User: The target is an SH3 domain-containing protein from Alphaproteobacteria.

Target sequence: MRYRVIEGWTATYPTAIAVRRGDPVTLDGRRDDWEGHLWVWAQARDGCEGWIPDDCVADGQATRDFDAMELTCGAGAILEGIEQTHGWVLCRASDGRSGWVPSNTLVALSD

Starting binder: PPSAAELAAQEHLEALAAAVAKIERHGGSPAALSGLHRADDYSERNSVSEEQRRQFERLFERVREYRERRRQQQ

Structure prediction before any mutation:
Amino acid sequence: MRYRVIEGWTATYPTAIAVRRGDPVTLDGRRDDWEGHLWVWAQARDGCEGWIPDDCVADGQATRDFDAMELTCGAGAILEGIEQTHGWVLCRASDGRSGWVPSNTLVALSD
Amino acid sequence: PPSAAELAAQEHLEALAAAVAKIERHGGSPAALSGLHRADDYSERNSVSEEQRRQFERLFERVREYRERRRQQQ
């Protein structure tokens, strides 16, 4: 699904935790239930910390890729939607960047 | 003129306020949740003015109210 950005979005924070399947991940035991999902506080191997879904880690390793970064994008940009959850769309921009964008700043393109 | 500590706390407050407003309008994202946690840690571990403490507390209360409303809708 492709989208046009109707209201520009600026990432809330300049960096966010990212893990790739198989990466070592350290947990400190903190958990949070947010919007119907369970999150665990994690440290990735580069030292970056953040919330990741609880099913993204098992036995001290990431079970799949997960990147928490939001995508900064301007009005009028065309994005490819990869995944949608809880009012956010994981998008890829034409320059290769990926990140989360609120669905209410987007309109789906028909063909 | 504000001290360096007061300026740093003000920057955290502004980032938190922006994140809370985005959460209330668009819902939480992983980055927004992480930012809330970092702001909470900052406010507990650093000296902030009494007025700044009240501002942190009001913003965290807004998040708790948002979370409660969302749970009741589910």

Model: Every structure and every effect of an edit described here is computed, not measured.

User: Is changing binder arginine 67 to tyrosine an upgrade?

Model: No, a predicted downgrade. Neither version of this helix 3 position yields a reliable pose, so contacts cannot explain why. The starting binder remains the parent, the design being edited.

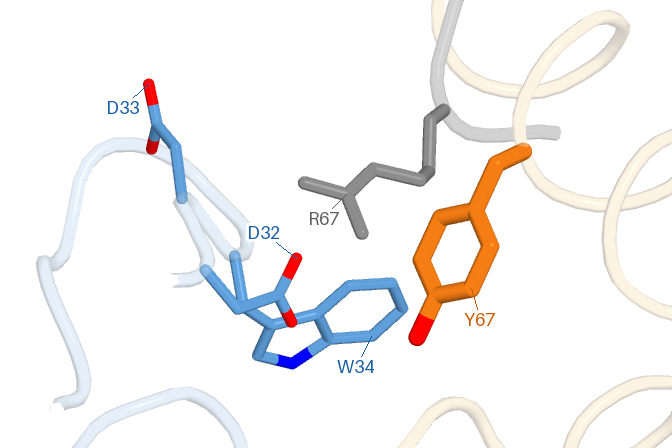
Arginine 67 (gray) to tyrosine (orange), with target Asp32, Asp33 and Trp34 in blue. The close-ups each come from a single predicted structure, whose polar contacts are dashed; only those that persist from model to model count as bonds in the text.

User: Does serine 34 to arginine loosen the binder's hold?

Model: Yes, the predicted hold is reduced. With or without this helix 2 edit, the binder's placement is uncertain, leaving the cause unclear.

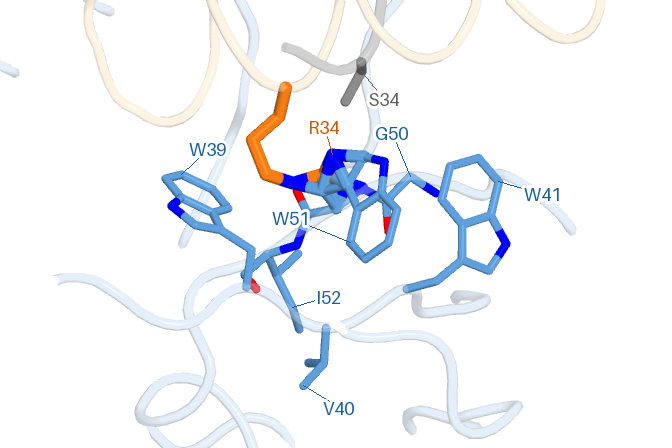
Serine 34 to arginine, with target Trp39, Trp41 and Trp51.

User: Do alanine 15 to isoleucine, glycine 28 to proline and serine 47 to glycine make a weaker binder?

Model: No, a stronger one is predicted, and this candidate becomes the parent. A defined pose appears, with Ile15 in helix 1 against target Tyr13. Loop residue Pro28 rests on target Trp34 and makes a backbone hydrogen bond to target Trp88. Gly47, also in a loop, has no consistent partner.

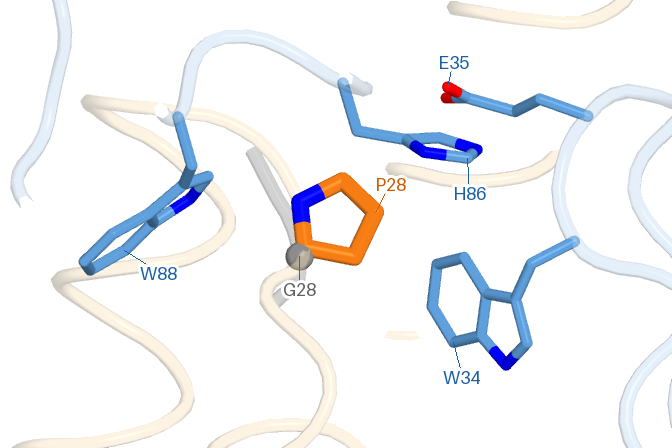
Glycine 28 to proline, with target Trp34, Glu35 and Trp88.

User: Is returning proline 28 to glycine an upgrade?

Model: No, a computed downgrade. The pose becomes uncertain even with Ile15 and Gly47 present, so the proline itself matters. Its ring probably stiffens the loop while covering target Trp34, and glycine does neither.

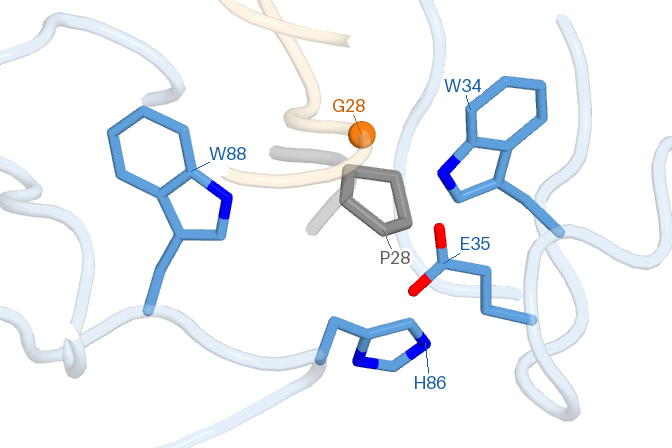
Proline 28 to glycine, with target Trp34, Glu35 and Trp88.

User: Does proline 30 to leucine reduce the hold?

Model: Yes, the modelled hold is reduced. Pro30 in helix 2 nestles among target Trp39, Phe66, Ala68 and Trp100, whereas leucine leaves no dependable pose. This aromatic pocket seems to suit the compact ring.

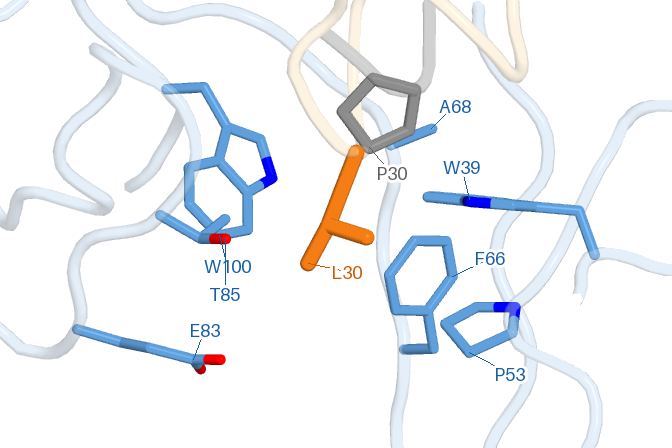
Proline 30 to leucine, with target Trp39, Phe66, Ala68 and Trp100.

User: Does leucine 36 to isoleucine weaken binding?

Model: No, predicted binding is far stronger, and the edit is kept. Leucine in helix 2 grazes target Tyr13 and Trp34, isoleucine only Tyr13. Binder Ser34 gains packing against target Trp41, while binder Val63 and Tyr66 lose contacts with target Trp34 and Glu35, respectively. The benefit may be indirect, through how the helix sits.

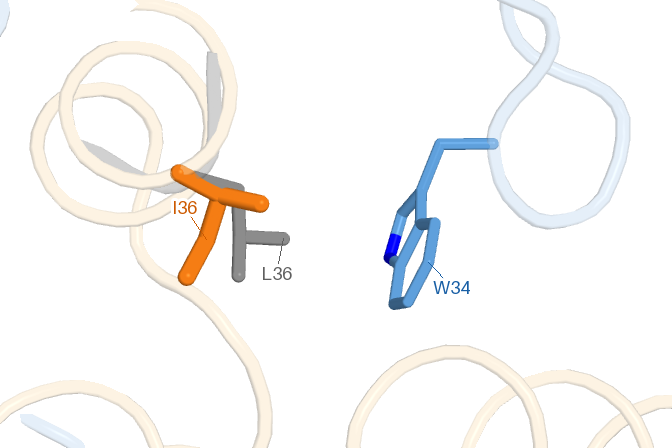
Leucine 36 to isoleucine, with target Trp34.

User: Is isoleucine 23 to methionine an upgrade?

Model: Yes, a predicted upgrade, giving a new parent. Isoleucine in helix 1 makes no lasting target contact, but the longer, flexible methionine reaches target Trp34. Binder Ala31 also gains a backbone hydrogen bond with target Ala68, though binder His37 stops packing against target Arg30.

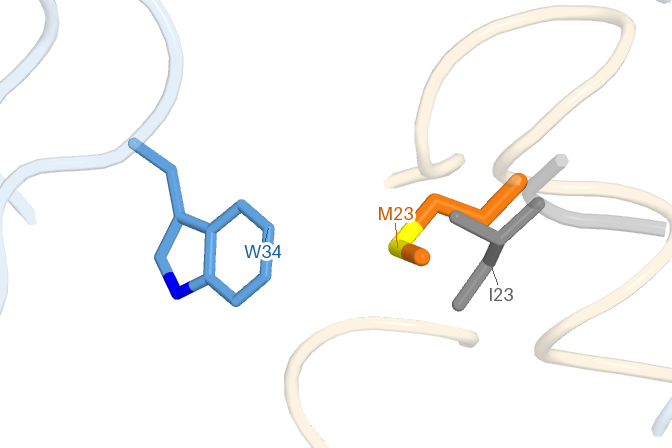
Isoleucine 23 to methionine, with target Trp34.

User: Do arginine 38 to methionine and aspartate 41 to glutamine loosen the hold?

Model: No, the computed hold becomes firmer, and both helix 2 edits carry forward. Position 38 trades a hydrogen bond to the backbone of target Glu49 for packing against target Trp41. Position 41 trades a salt bridge with target Arg30 for a hydrogen bond. Covering the tryptophan may help, but neither edit can be credited alone.

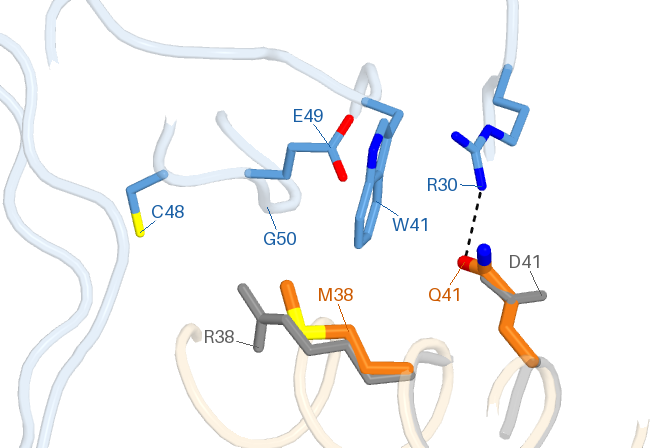
Arginine 38 to methionine and aspartate 41 to glutamine, with target Arg30, Trp41 and Glu49.

User: Does glycine 27 to asparagine make a weaker binder?

Model: Yes, far weaker in the prediction. This loop position keeps its backbone hydrogen bond to target Trp88, but binder His26 and Pro28 lose theirs. Glycine probably permits a turn that aligns its neighbors.

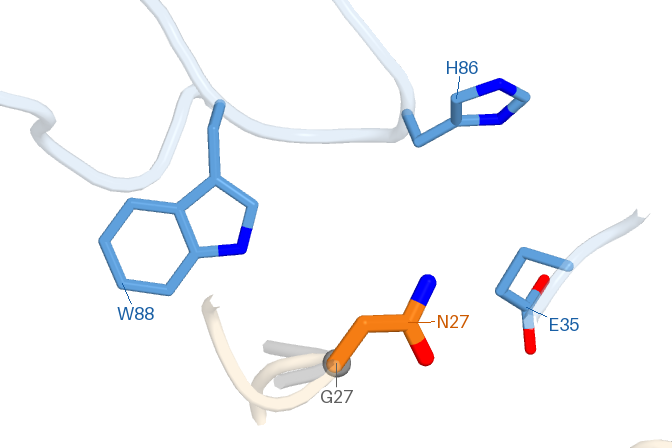
Glycine 27 to asparagine, with target Glu35, His86 and Trp88.

User: Is isoleucine 36 to valine an upgrade?

Model: No, a large predicted downgrade. Both merely brush target Tyr13, yet binder Ala31, Gln41 and Tyr66 lose hydrogen bonds to the target. Since leucine also fares worse, seating helix 2 may take both isoleucine's size and its branching.

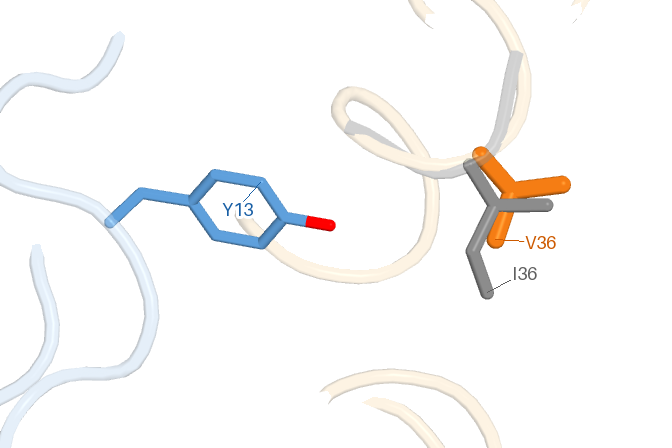
Isoleucine 36 to valine, with target Tyr13.

User: Do isoleucine 15 to tryptophan, histidine 26 to tyrosine and histidine 37 to valine reduce the hold?

Model: Yes, the expected hold falls sharply. Trp15 touches target Pro14 as well as Tyr13. Tyr26 in helix 1 gains a hydrogen bond to target Glu7 but lacks histidine's bonds to target Trp88 and Asn104. Val37 in helix 2 retains the packing but loses a bond to target Arg30. The lost bonds may be responsible, though no single edit is isolated.

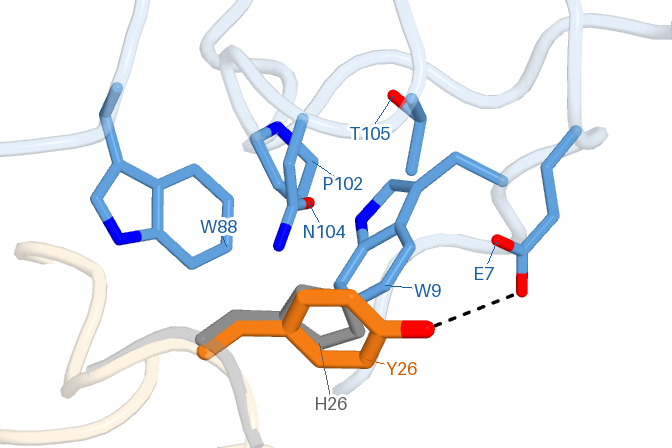
Histidine 26 to tyrosine, with target Glu7, Trp9, Trp88 and Asn104.

User: Does alanine 32 to leucine weaken binding?

Model: Yes, modelled binding is weaker. Alanine in helix 2 skims target Tyr13 and Glu70, while leucine presses against target Thr12 and Trp88. Binder His26, Ser29 and Pro30 all lose contacts, suggesting that the bulk displaces them.

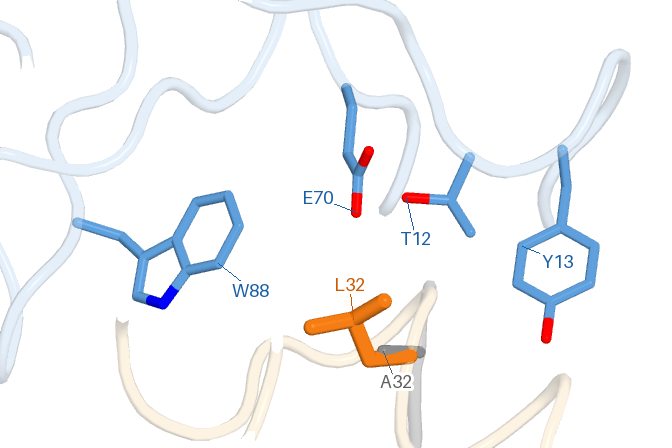
Alanine 32 to leucine, with target Thr12, Tyr13, Glu70 and Trp88.

User: Is histidine 37 to phenylalanine an upgrade?

Model: No, a steep computed downgrade. Histidine lies against target Trp41 and Trp51 and hydrogen bonds to target Arg30, while phenylalanine meets only target Asp32 and Trp51. Like valine, it cannot make that bond, so a polar ring appears valuable.

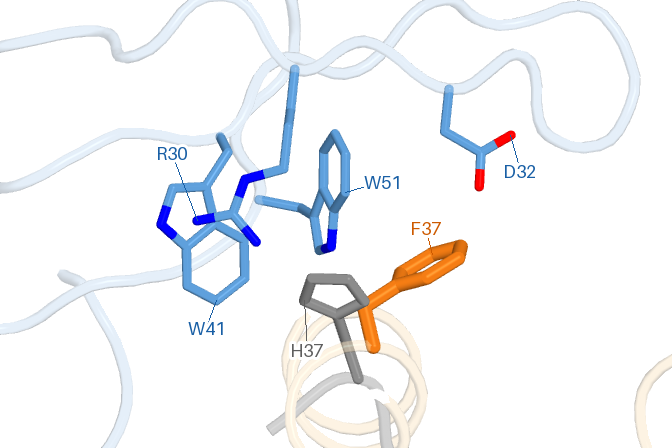
Histidine 37 to phenylalanine, with target Arg30, Asp32, Trp41 and Trp51.

User: Do serine 29 to asparagine, tyrosine 66 to glycine and arginine 70 to alanine loosen the hold?

Model: Yes, the predicted hold is greatly reduced, with no reliable pose. In the parent, loop residue Ser29 hydrogen bonds to target Glu70. From helix 3, Tyr66 covers target Trp34 and bonds to target Glu35, which also forms a salt bridge with binder Arg70. Disrupting any of these could contribute.

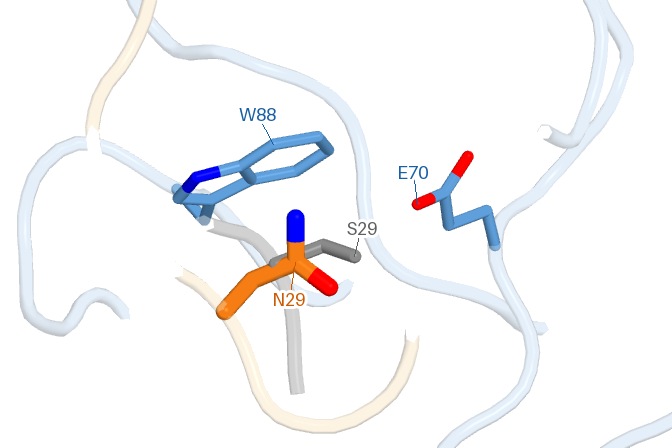
Serine 29 to asparagine, with target Glu70 and Trp88.

User: Do alanine 19 to glutamine, methionine 38 to tyrosine and arginine 67 to phenylalanine make a weaker binder?

Model: Yes, a much weaker one is predicted, and its placement is uncertain. The parent's Ala19, in helix 1, meets target Tyr13, its Met38 meets target Trp41, and its Arg67 forms a salt bridge with target Asp32. Crowding and lost charge are both plausible causes.

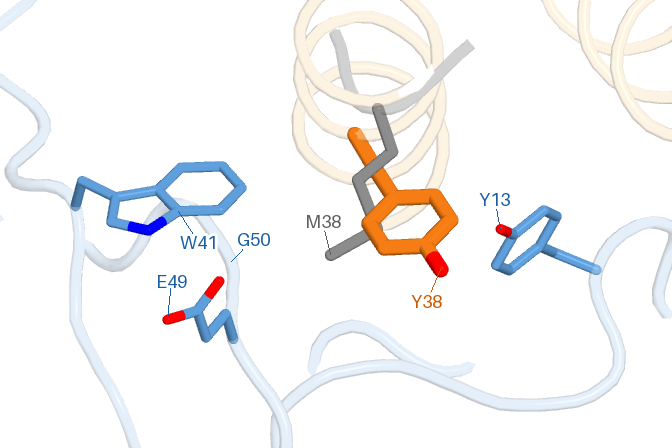
Methionine 38 to tyrosine, with target Tyr13, Trp41 and Glu49.

User: Is serine 29 to tryptophan with serine 34 to phenylalanine an upgrade?

Model: No, a major predicted downgrade, without a settled pose. Binder Ser29 fits against target Glu70 and Trp88, while binder Ser34 touches target Trp41 and bonds to the backbone of target Trp51. Large rings probably overfill one or both sites.

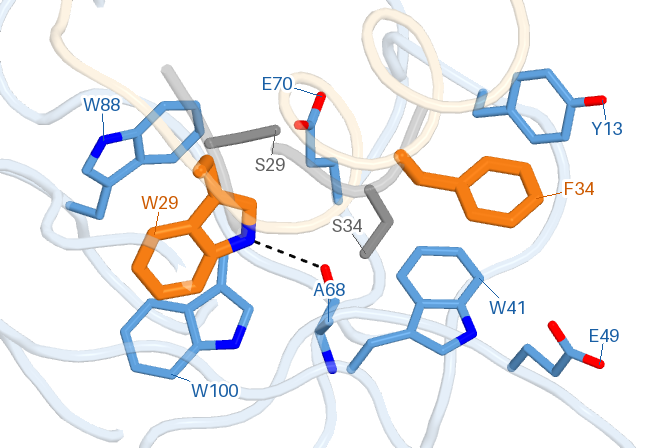
Serine 29 to tryptophan and serine 34 to phenylalanine, with target Trp41, Glu70 and Trp88.

User: Does lysine 22 to tryptophan reduce the hold?

Model: Yes, the computed hold drops greatly, and the pose becomes unreliable. Lysine in helix 1 lies along target Trp9 and Thr12, hydrogen bonding to that threonine and the backbone of target Thr10. Tryptophan presumably cannot replace its slender chain and charged tip.

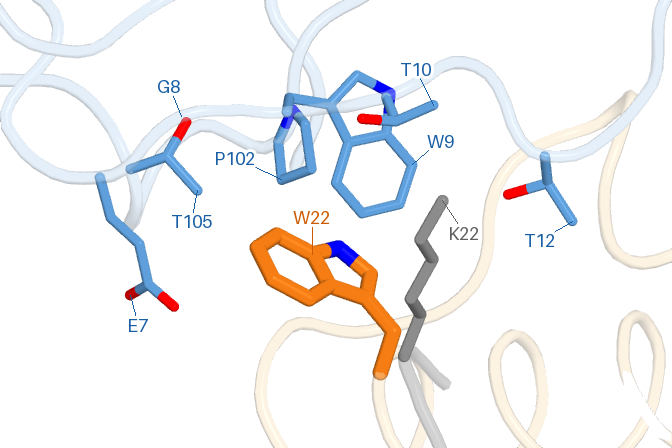
Lysine 22 to tryptophan, with target Trp9, Thr10 and Thr12.

User: Does isoleucine 15 to methionine weaken binding?

Model: No, predicted binding is about unchanged, and the parent stays. Both side chains lean on target Tyr13, which seems to accept either hydrophobic shape.

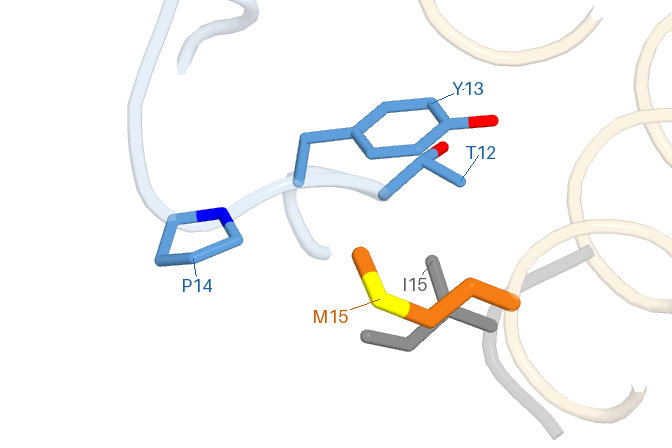
Isoleucine 15 to methionine, with target Thr12, Tyr13 and Pro14.

User: Which candidate ranks best overall?

Model: The one carrying Ile15, Met23, Pro28, Ile36, Met38, Gln41 and Gly47. It ranks far above the starting binder and has a confidently predicted interface.

Its sequence: PPSAAELAAQEHLEILAAAVAKMERHGPSPAALSGIHMADQYSERNGVSEEQRRQFERLFERVREYRERRRQQQ

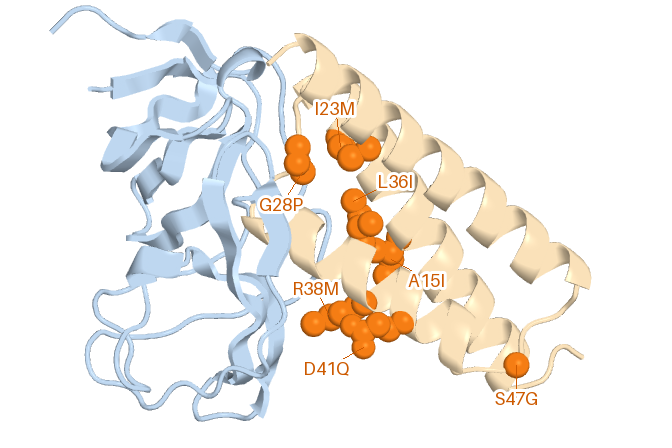
The final complex, with the target pale blue, the binder pale orange and side chains that differ from the start as orange spheres.

User: What does this target want from a binder?

Model: The predictions favor close hydrophobic cover for its aromatic residues: binder Met23 and Pro28 on target Trp34, binder Pro30 in the pocket around target Trp39, binder Leu33 and Met38 on target Trp51 and Trp41, and isoleucine or methionine at binder position 15 on target Tyr13. The binder's Gly27 and Ile36 appear to support that fit through shape.

They also favor polar partners: binder Lys22 for target Thr12, binder His26 for target Asn104, binder His37 and Gln41 for target Arg30, and binder Tyr66, Arg67 and Arg70 for the target's acidic Asp32 and Glu35. They disfavor added bulk at binder positions 27, 29, 32 and 34, replacing either interface proline, and swapping hydrogen-bonding or charged side chains for aromatic rings that cannot keep the same bonds.